Q: The target is a LysR family transcriptional regulator from Klebsiella pneumoniae.

Target sequence: MNNALYNQIRIFQSIAREGNISAAARKLEITPPSVSNALRLLEEHIGHPLFVRTTRRIELTETGQQLLEQTAAAVETLEKSLEIIRGPEIRSPPGQ

Starting binder: MSLAEQLDELLEALLKPFEKNKDIAYGLTRFAISIDDVVATNDAKQAKIAYKAYQKFMKVLEKNGVKLSKKVKKILKSLADDLKKIIKRQ

Folding the sequences together gives this model.
Amino acid sequence: MNNALYNQIRIFQSIAREGNISAAARKLEITPPSVSNALRLLEEHIGHPLFVRTTRRIELTETGQQLLEQTAAAVETLEKSLEIIRGPEIRSPPGQ
Amino acid sequence: MSLAEQLDELLEALLKPFEKNKDIAYGLTRFAISIDDVVATNDAKQAKIAYKAYQKFMKVLEKNGVKLSKKVKKILKSLADDLKKIIKRQ
């Protein structure tokens, strides 16, 4: 998987979780135009829209739902692998 | 009226009538996202992107034979004019 496509999928999943591009942007610590551009590029790659806008939210299309289901396990596995390697978080003493 | 308020009125007029027309729903979604980006940045680059999305949306409406009410035509023109103003500030 190339880095751009992986990042676009991660951004797509954040949009799906938040239902809002601005909220996804805040969570990912990037700008809203960066989120919307990543979504556009992913939709161009897949050839199908992944979301439909409602009033204040966006919702998955059928293709978007399929993509979320197909990729959710893969991203979860990657995130869990990082947690296993890093180990349980133990708070450092203040002032370090 | 702000871009956000104009967009809300546009969505209120067009979402339900065209919810099952994929071309229109997608074009409207792309246009709406582009307007949100302009609101967030007030940036000429984003306004140019939004103006292109407006043009594509108008072509989608024409392709699908949509007859627009006078109110919707006015909202679309106002949005386009506001985008042009932002573009020209650079």
């Amino acid at each position: 998987m190339n880095n751009a496509l992986y990042n676009q999928i991660r951004i797509f999943q954040s949009i799906a979780r938040e239902g809002n591009i601005s909220a996804a942007a805040r969570k990912l610590e990037i700008t809203p135009p960066s989120v919307s551009n990543a979504l556009r590029l992913l939709e161009e790659h897949i050839g199908h829209p992944l979301f439909v806008r409602t009033t204040r939210r966006i919702e998955l299309t059928e293709t978007g739902q399929q993509l979320l289901e197909q990729t959710a396990a893969a991203v979860e596995t990657l995130e869990k692998s990082l947690e296993i390697i890093r180990g349980p978080e133990i708070r450092s003493p203040p002032g370090q | 009226m702000s871009l956000a308020e104009q967009l809300d009125e546009l969505l209120e007029a067009l979402l339900k009538p065209f919810e099952k027309n994929k071309d229109i729903a997608y074009g409207l979604t792309r246009f709406a996202i582009s307007i949100d980006d302009v609101v967030a940045t007030n940036d000429a680059k984003q306004a140019k992107i939004a103006y292109k999305a407006y043009q594509k949306f108008m072509k989608v409406l024409e392709k699908n034979g949509v007859k627009l009410s006078k109110k919707v035509k006015k909202i679309l023109k106002s949005l386009a004019d506001d985008l042009k103003k932002i573009i020209k500030r650079q």

A: All structures and binding outcomes here come from computation, not measurement.

Q: The first mutant is D8E/A25Q, in the binder's first and second helices. Neither original residue has a steady contact with the target. What happens?

A: Computed binding goes up, and this mutant becomes the reference, the best design so far. E8 forms a salt bridge with target R56, and Q25 grazes target V52. Longer side chains may help by reaching the target, though neither swap can be credited separately.

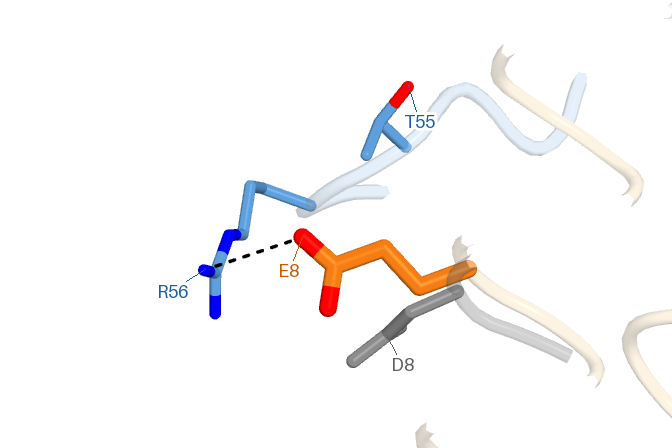
D8E is shown near target T55 and R56, with the old side chain gray, the new one orange and target residues blue. Dashes in these pictures mark polar contacts in a single prediction; the text counts only contacts that most of the models share.

Q: What about L7F/R30M? L7, in helix 1, brushes target R53. R30, in helix 2, lies against the like-charged target R40 and forms a salt bridge with target E43.

A: The pair is predicted to bind far more weakly and is dropped. No reliable binding pose emerges, so there are no new contacts to read. Methionine cannot keep the salt bridge, but the bulkier F7 could also contribute.

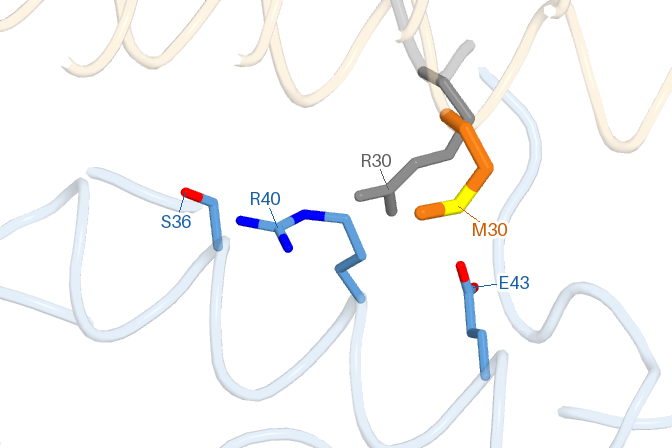
R30M is shown with target S36, R40 and E43.

Q: In E12D/D36T, E12 of helix 1 makes slight contact with target T55, while D36 of helix 2 pairs its charge with target R53. How does it fare?

A: Computed binding falls steeply, and the binder cannot be placed with confidence. Threonine has no charge to offer R53, which is a plausible cause, although shortening residue 12 may matter too.

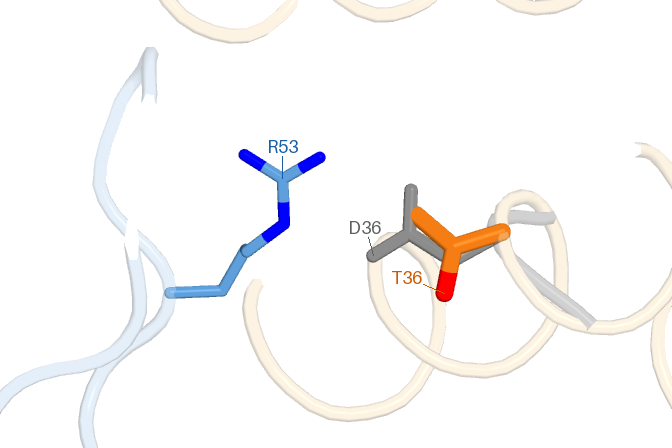
D36T, overlaid on the earlier design's pose, is shown with target R53.

Q: I33L/Q46K alters a helix 2 residue that packs against target I21 and I58, and a helix 3 residue resting on target P33. What is the prediction?

A: These swaps are expected to reduce affinity greatly, and no dependable pose remains. Leucine is as hydrophobic as isoleucine but branches differently, so it may fit that patch poorly. Lysine also brings a new charge beside the proline, and the two effects cannot be separated.

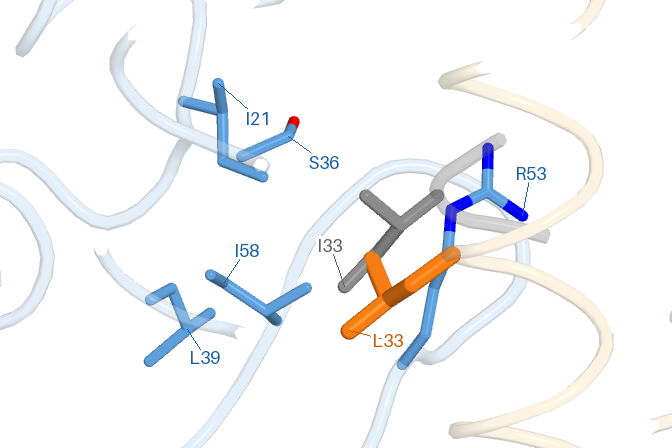
I33L is shown among target I21, S36, L39, R53 and I58.

Q: Suppose Q46K comes with N42G instead. N42 sits in a binder loop with no lasting target contact, and Q46 again starts against target P33.

A: Computed binding drops sharply here too, with no credible pose. The shared swap casts suspicion on Q46K, but glycine could independently loosen the loop leading into helix 3.

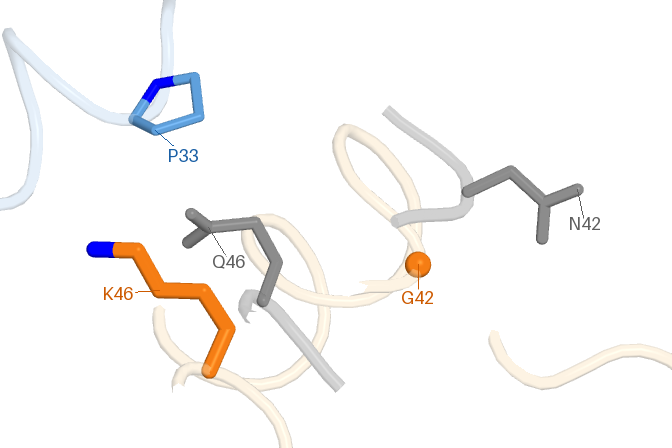
Q46K and N42G are shown with target P33.

Q: E8D/D36Y changes two acidic binder residues: E8 bridges to target R56, and D36 to target R53. What follows?

A: The mutant is predicted to bind much more weakly, and its placement is uncertain. Both mutants that remove the charge at 36 lose their pose, which suggests that R53 needs an acidic partner. Tyrosine's bulk could add to the trouble.

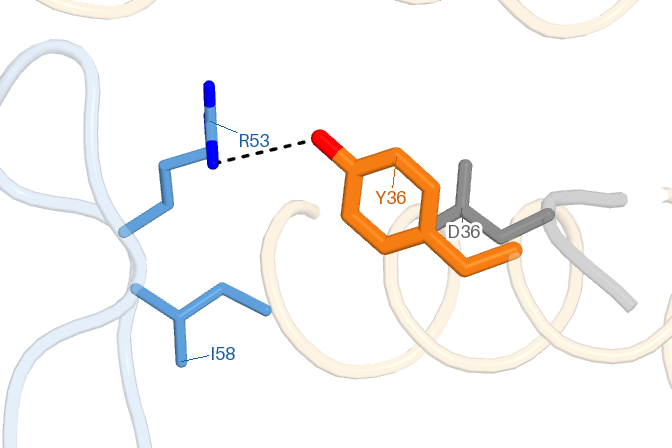
D36Y is shown with target R53 and I58.

Q: And E8D alone, shortening the side chain that reaches target R56?

A: Computed binding is about unchanged, so the reference keeps E8. D8 loses the salt bridge and only skims target T55. That bridge therefore seems dispensable, which points to D36Y as the damaging swap in the previous mutant. It also suggests that the first mutant's gain owes more to A25Q.

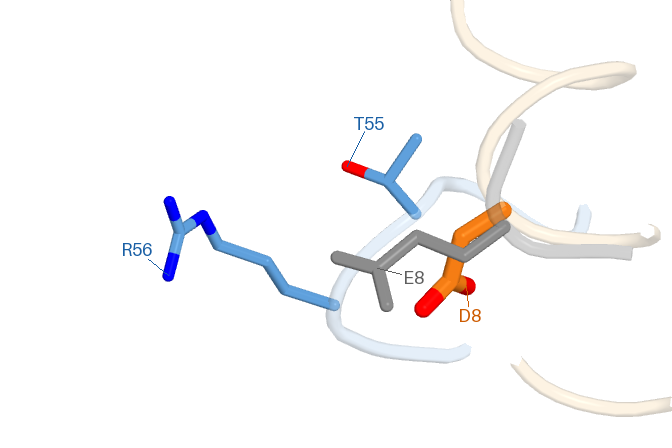
E8D is shown with target T55 and R56.

Q: A32R replaces a small helix 2 residue that sits against target R53. What does that do?

A: It is expected to reduce affinity severely, leaving no trustworthy pose. A long, positive side chain probably crowds this spot on the target's strand and repels R53, whereas alanine lets the helix lie close.

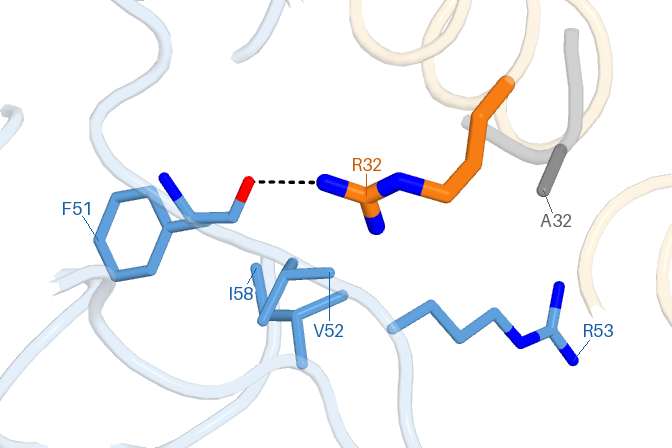
A32R is shown with target F51, V52, R53 and I58.

Q: What does L7F do by itself, given that L7 only grazes target R53?

A: Computed binding goes down, and L7 stays. F7 has no steady target contact, and binder R30 stops packing on target R40, so the ring may shift how the helices sit. The loss is smaller than with L7F/R30M, implying that R30M adds harm in that pair.

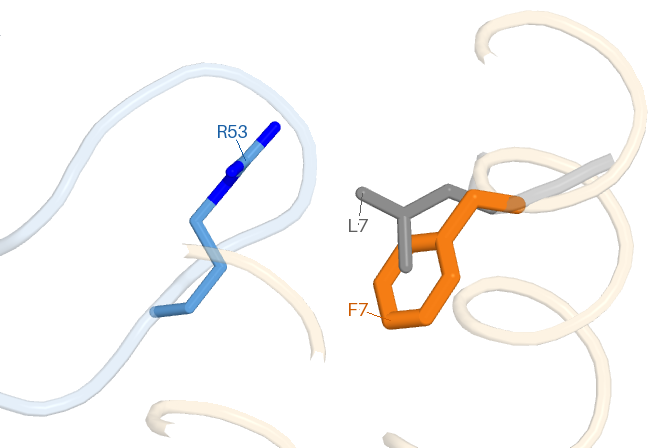
L7F is shown with target R53.

Q: Consider L15Y/Q25L. L15, in helix 1, packs against T54 in a target loop, and Q25 lightly touches target V52.

A: Predicted affinity stays about level, and neither swap is kept. Y15 still rests on T54, while L25 packs more fully against V52. Both positions appear tolerant, unless opposing effects cancel.

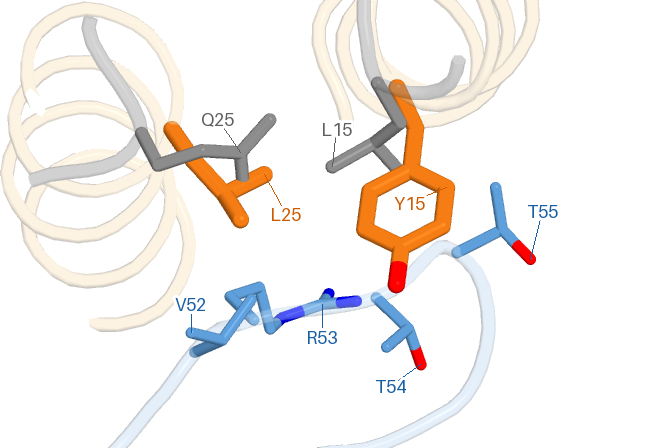
L15Y and Q25L are shown with target V52, R53, T54 and T55.

Q: A40G removes the helix 2 methyl group that meets target P32. Does it matter?

A: The mutant is predicted to bind more weakly and is set aside. G40 makes no steady contact, and binder I33 loses touch with target I58. The methyl probably supplies useful packing against the proline ring, and glycine may also make the helix less stable.

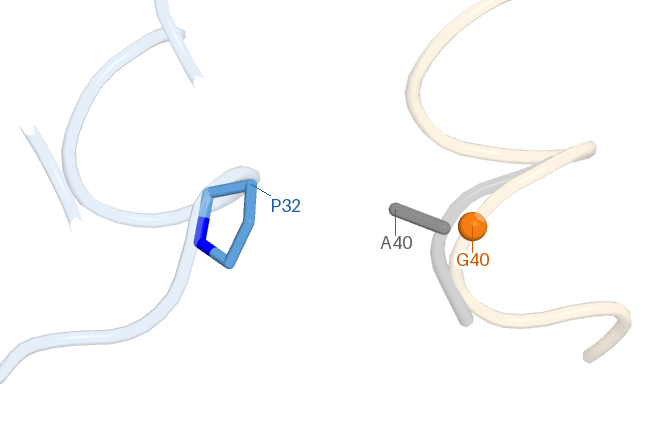
A40G is shown with target P32.

Q: How about E8D/Y26L? E8 has its salt bridge to target R56, and Y26, in helix 2, lies on P49 in a target loop.

A: Computed binding goes down a long way. D8 just brushes target T55, L26 still packs on P49, and binder R30 no longer sits close to target R40. Since E8D alone is neutral, Y26L is the likely cause. A flat aromatic ring may suit proline better than leucine does, though the contacts do not explain so large a loss.

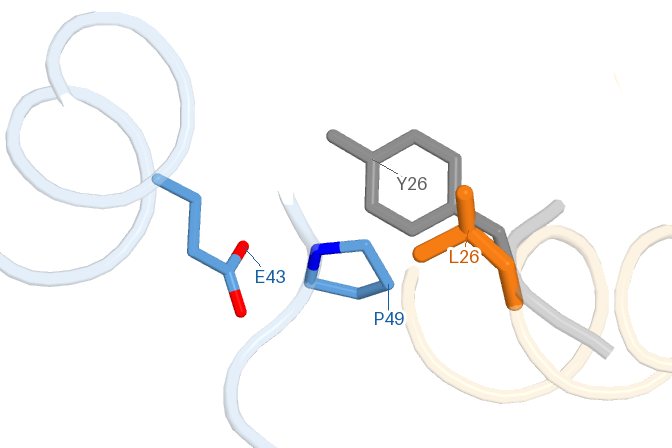
Y26L is shown with target E43 and P49.

Q: R30A/I33V shrinks two helix 2 residues. R30 contacts target R40 and E43, and I33 contacts target I21 and I58. What is the result?

A: Together they are expected to reduce affinity drastically, and no convincing pose is found. Alanine gives up the salt bridge and most of the side chain, while valine reaches less far toward the hydrophobic patch. Either could leave the interface underfilled.

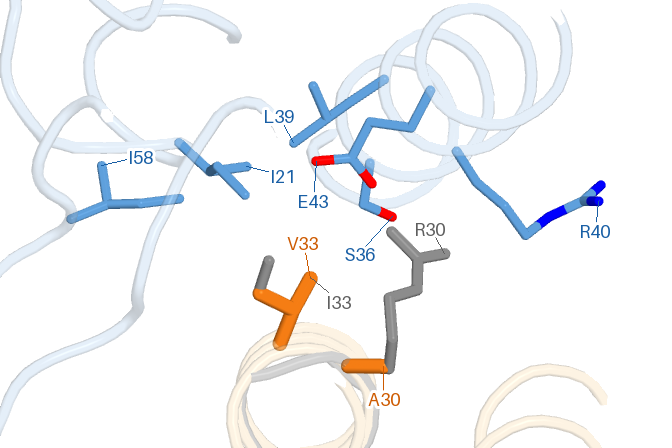
I33V and R30A, overlaid on the earlier design's pose, are shown with target I21, S36, L39, R40, E43 and I58.

Q: In L3I/R30W, L3 of helix 1 has no steady target contact, while R30 has its salt bridge to target E43 and its positive neighbor, target R40. What comes of it?

A: This mutant is predicted to bind more tightly and becomes the reference. I3 still has no steady contact. W30 spreads across S36, L39, R40 and E43 on a target helix and hydrogen-bonds to E43. Tryptophan plausibly helps by covering more surface and removing the charge repulsion while keeping a polar link, which methionine and alanine cannot provide. Its effect is not isolated from L3I, however.

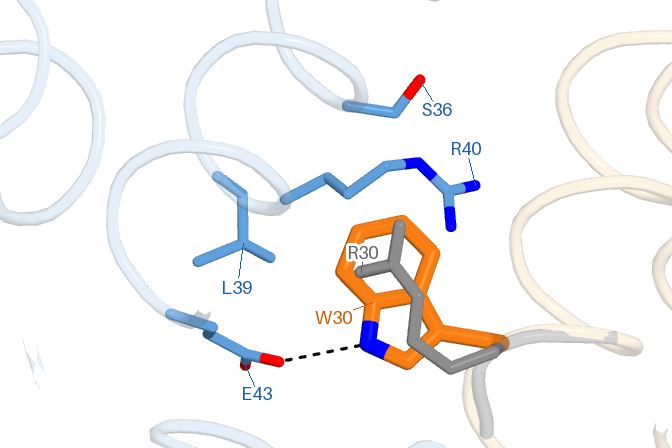
R30W is shown with target S36, L39, R40 and E43.

Q: D37, in helix 2, packs on target P33 and hydrogen-bonds to target S36. What does D37L do?

A: Computed binding hardly moves, and the reference stands. L37 packs against target P32, P33 and S36, so added nonpolar contact may roughly repay the lost hydrogen bond.

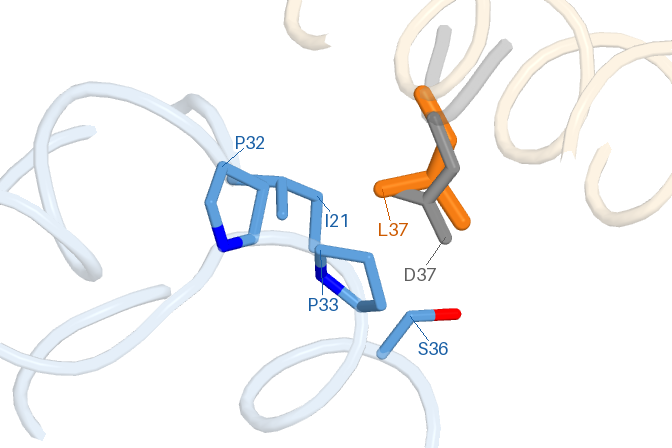
D37L is shown with target I21, P32, P33 and S36.

Q: And D37V, replacing that same aspartate beside target P33 and S36?

A: It is expected to enhance affinity, and it joins the reference. V37 packs on target P32 and P33, and binder T41 gains contact with P32. As leucine brings no gain, hydrophobicity alone seems insufficient. The more compact valine may let the helix settle closer to the prolines.

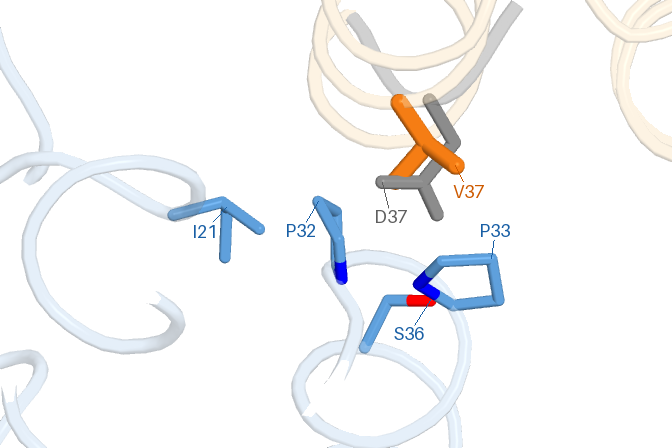
D37V is shown with target I21, P32, P33 and S36.

Q: L15E/W30R changes the leucine on target T54 and the tryptophan covering target S36, L39, R40 and E43. How does it compare?

A: It is predicted to bind about as tightly as the reference and is not adopted. R30 regains its E43 salt bridge, along with the like charge of R40 nearby. E15 keeps the T54 contact and hydrogen-bonds to both the side chain and backbone of target T55. Binder E8 leaves T55, forming a salt bridge with target R53 and packing on target R56, with a hydrogen bond to its backbone. These polar gains may offset the loss of tryptophan's packing.

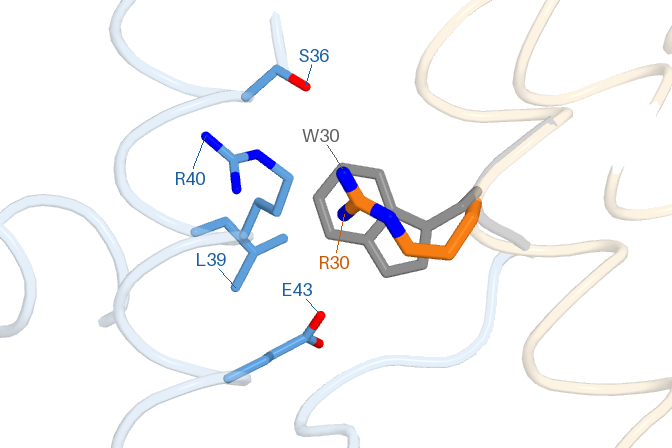
W30R is shown with target S36, L39, R40 and E43.

Q: T29, in helix 2, packs against V52 and R53 on the target's strand and hydrogen-bonds to the R53 backbone. What happens with T29M?

A: Computed binding goes down, so T29 stays. M29 retains the packing, and binder I33 gains contact with target I58, but the hydrogen bond disappears. Threonine's hydroxyl probably satisfies the strand's backbone in a way methionine cannot.

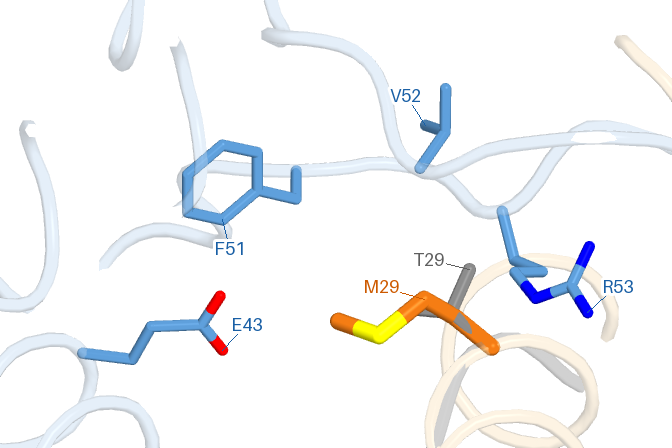
T29M is shown with target E43, F51, V52 and R53.

Q: Which design is best overall?

A: The one carrying L3I/D8E/A25Q/R30W/D37V. It is predicted to bind far more tightly than the starting binder, with a confidently modelled interface.

Final sequence: MSIAEQLEELLEALLKPFEKNKDIQYGLTWFAISIDVVVATNDAKQAKIAYKAYQKFMKVLEKNGVKLSKKVKKILKSLADDLKKIIKRQ

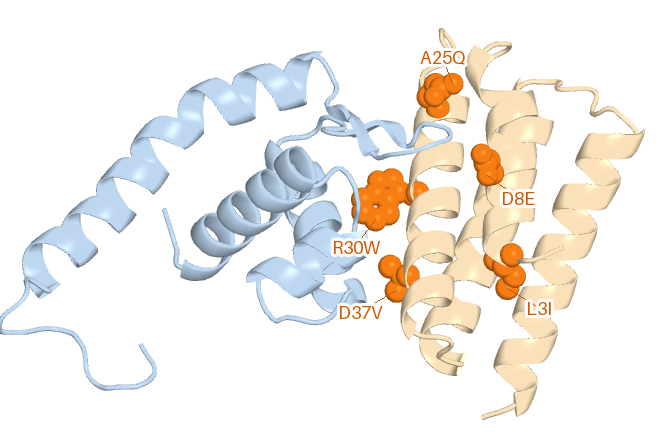
The final complex is shown with the target pale blue, the binder pale orange and side chains that differ from the start as orange spheres.

Q: What does this target want from a binder?

A: The predictions favor an interface carried by binder helix 2. Around target R53, they favor a hydroxyl at 29 for the backbone hydrogen bond, a small residue at 32 and an acid at 36. Along the target's helices, they favor compact nonpolar side chains, V37 and A40, against P32 and P33. Position 30 does best with a large side chain that can also bond to target E43: tryptophan, or arginine in the company of E15. An aromatic ring at 26 appears to suit target P49. I33 against target I21 and Q46 against target P33 look worth keeping, though the evidence comes only from paired swaps.

Helix 1 seems more forgiving where it meets the target's T54 and T55 loop, accepting either acid at 8 and varied side chains at 15. The predictions argue against phenylalanine at 7, leucine at 26, methionine at 29, arginine at 32, glycine at 40 and, with less certainty, removing the charge at 36 or putting lysine at 46.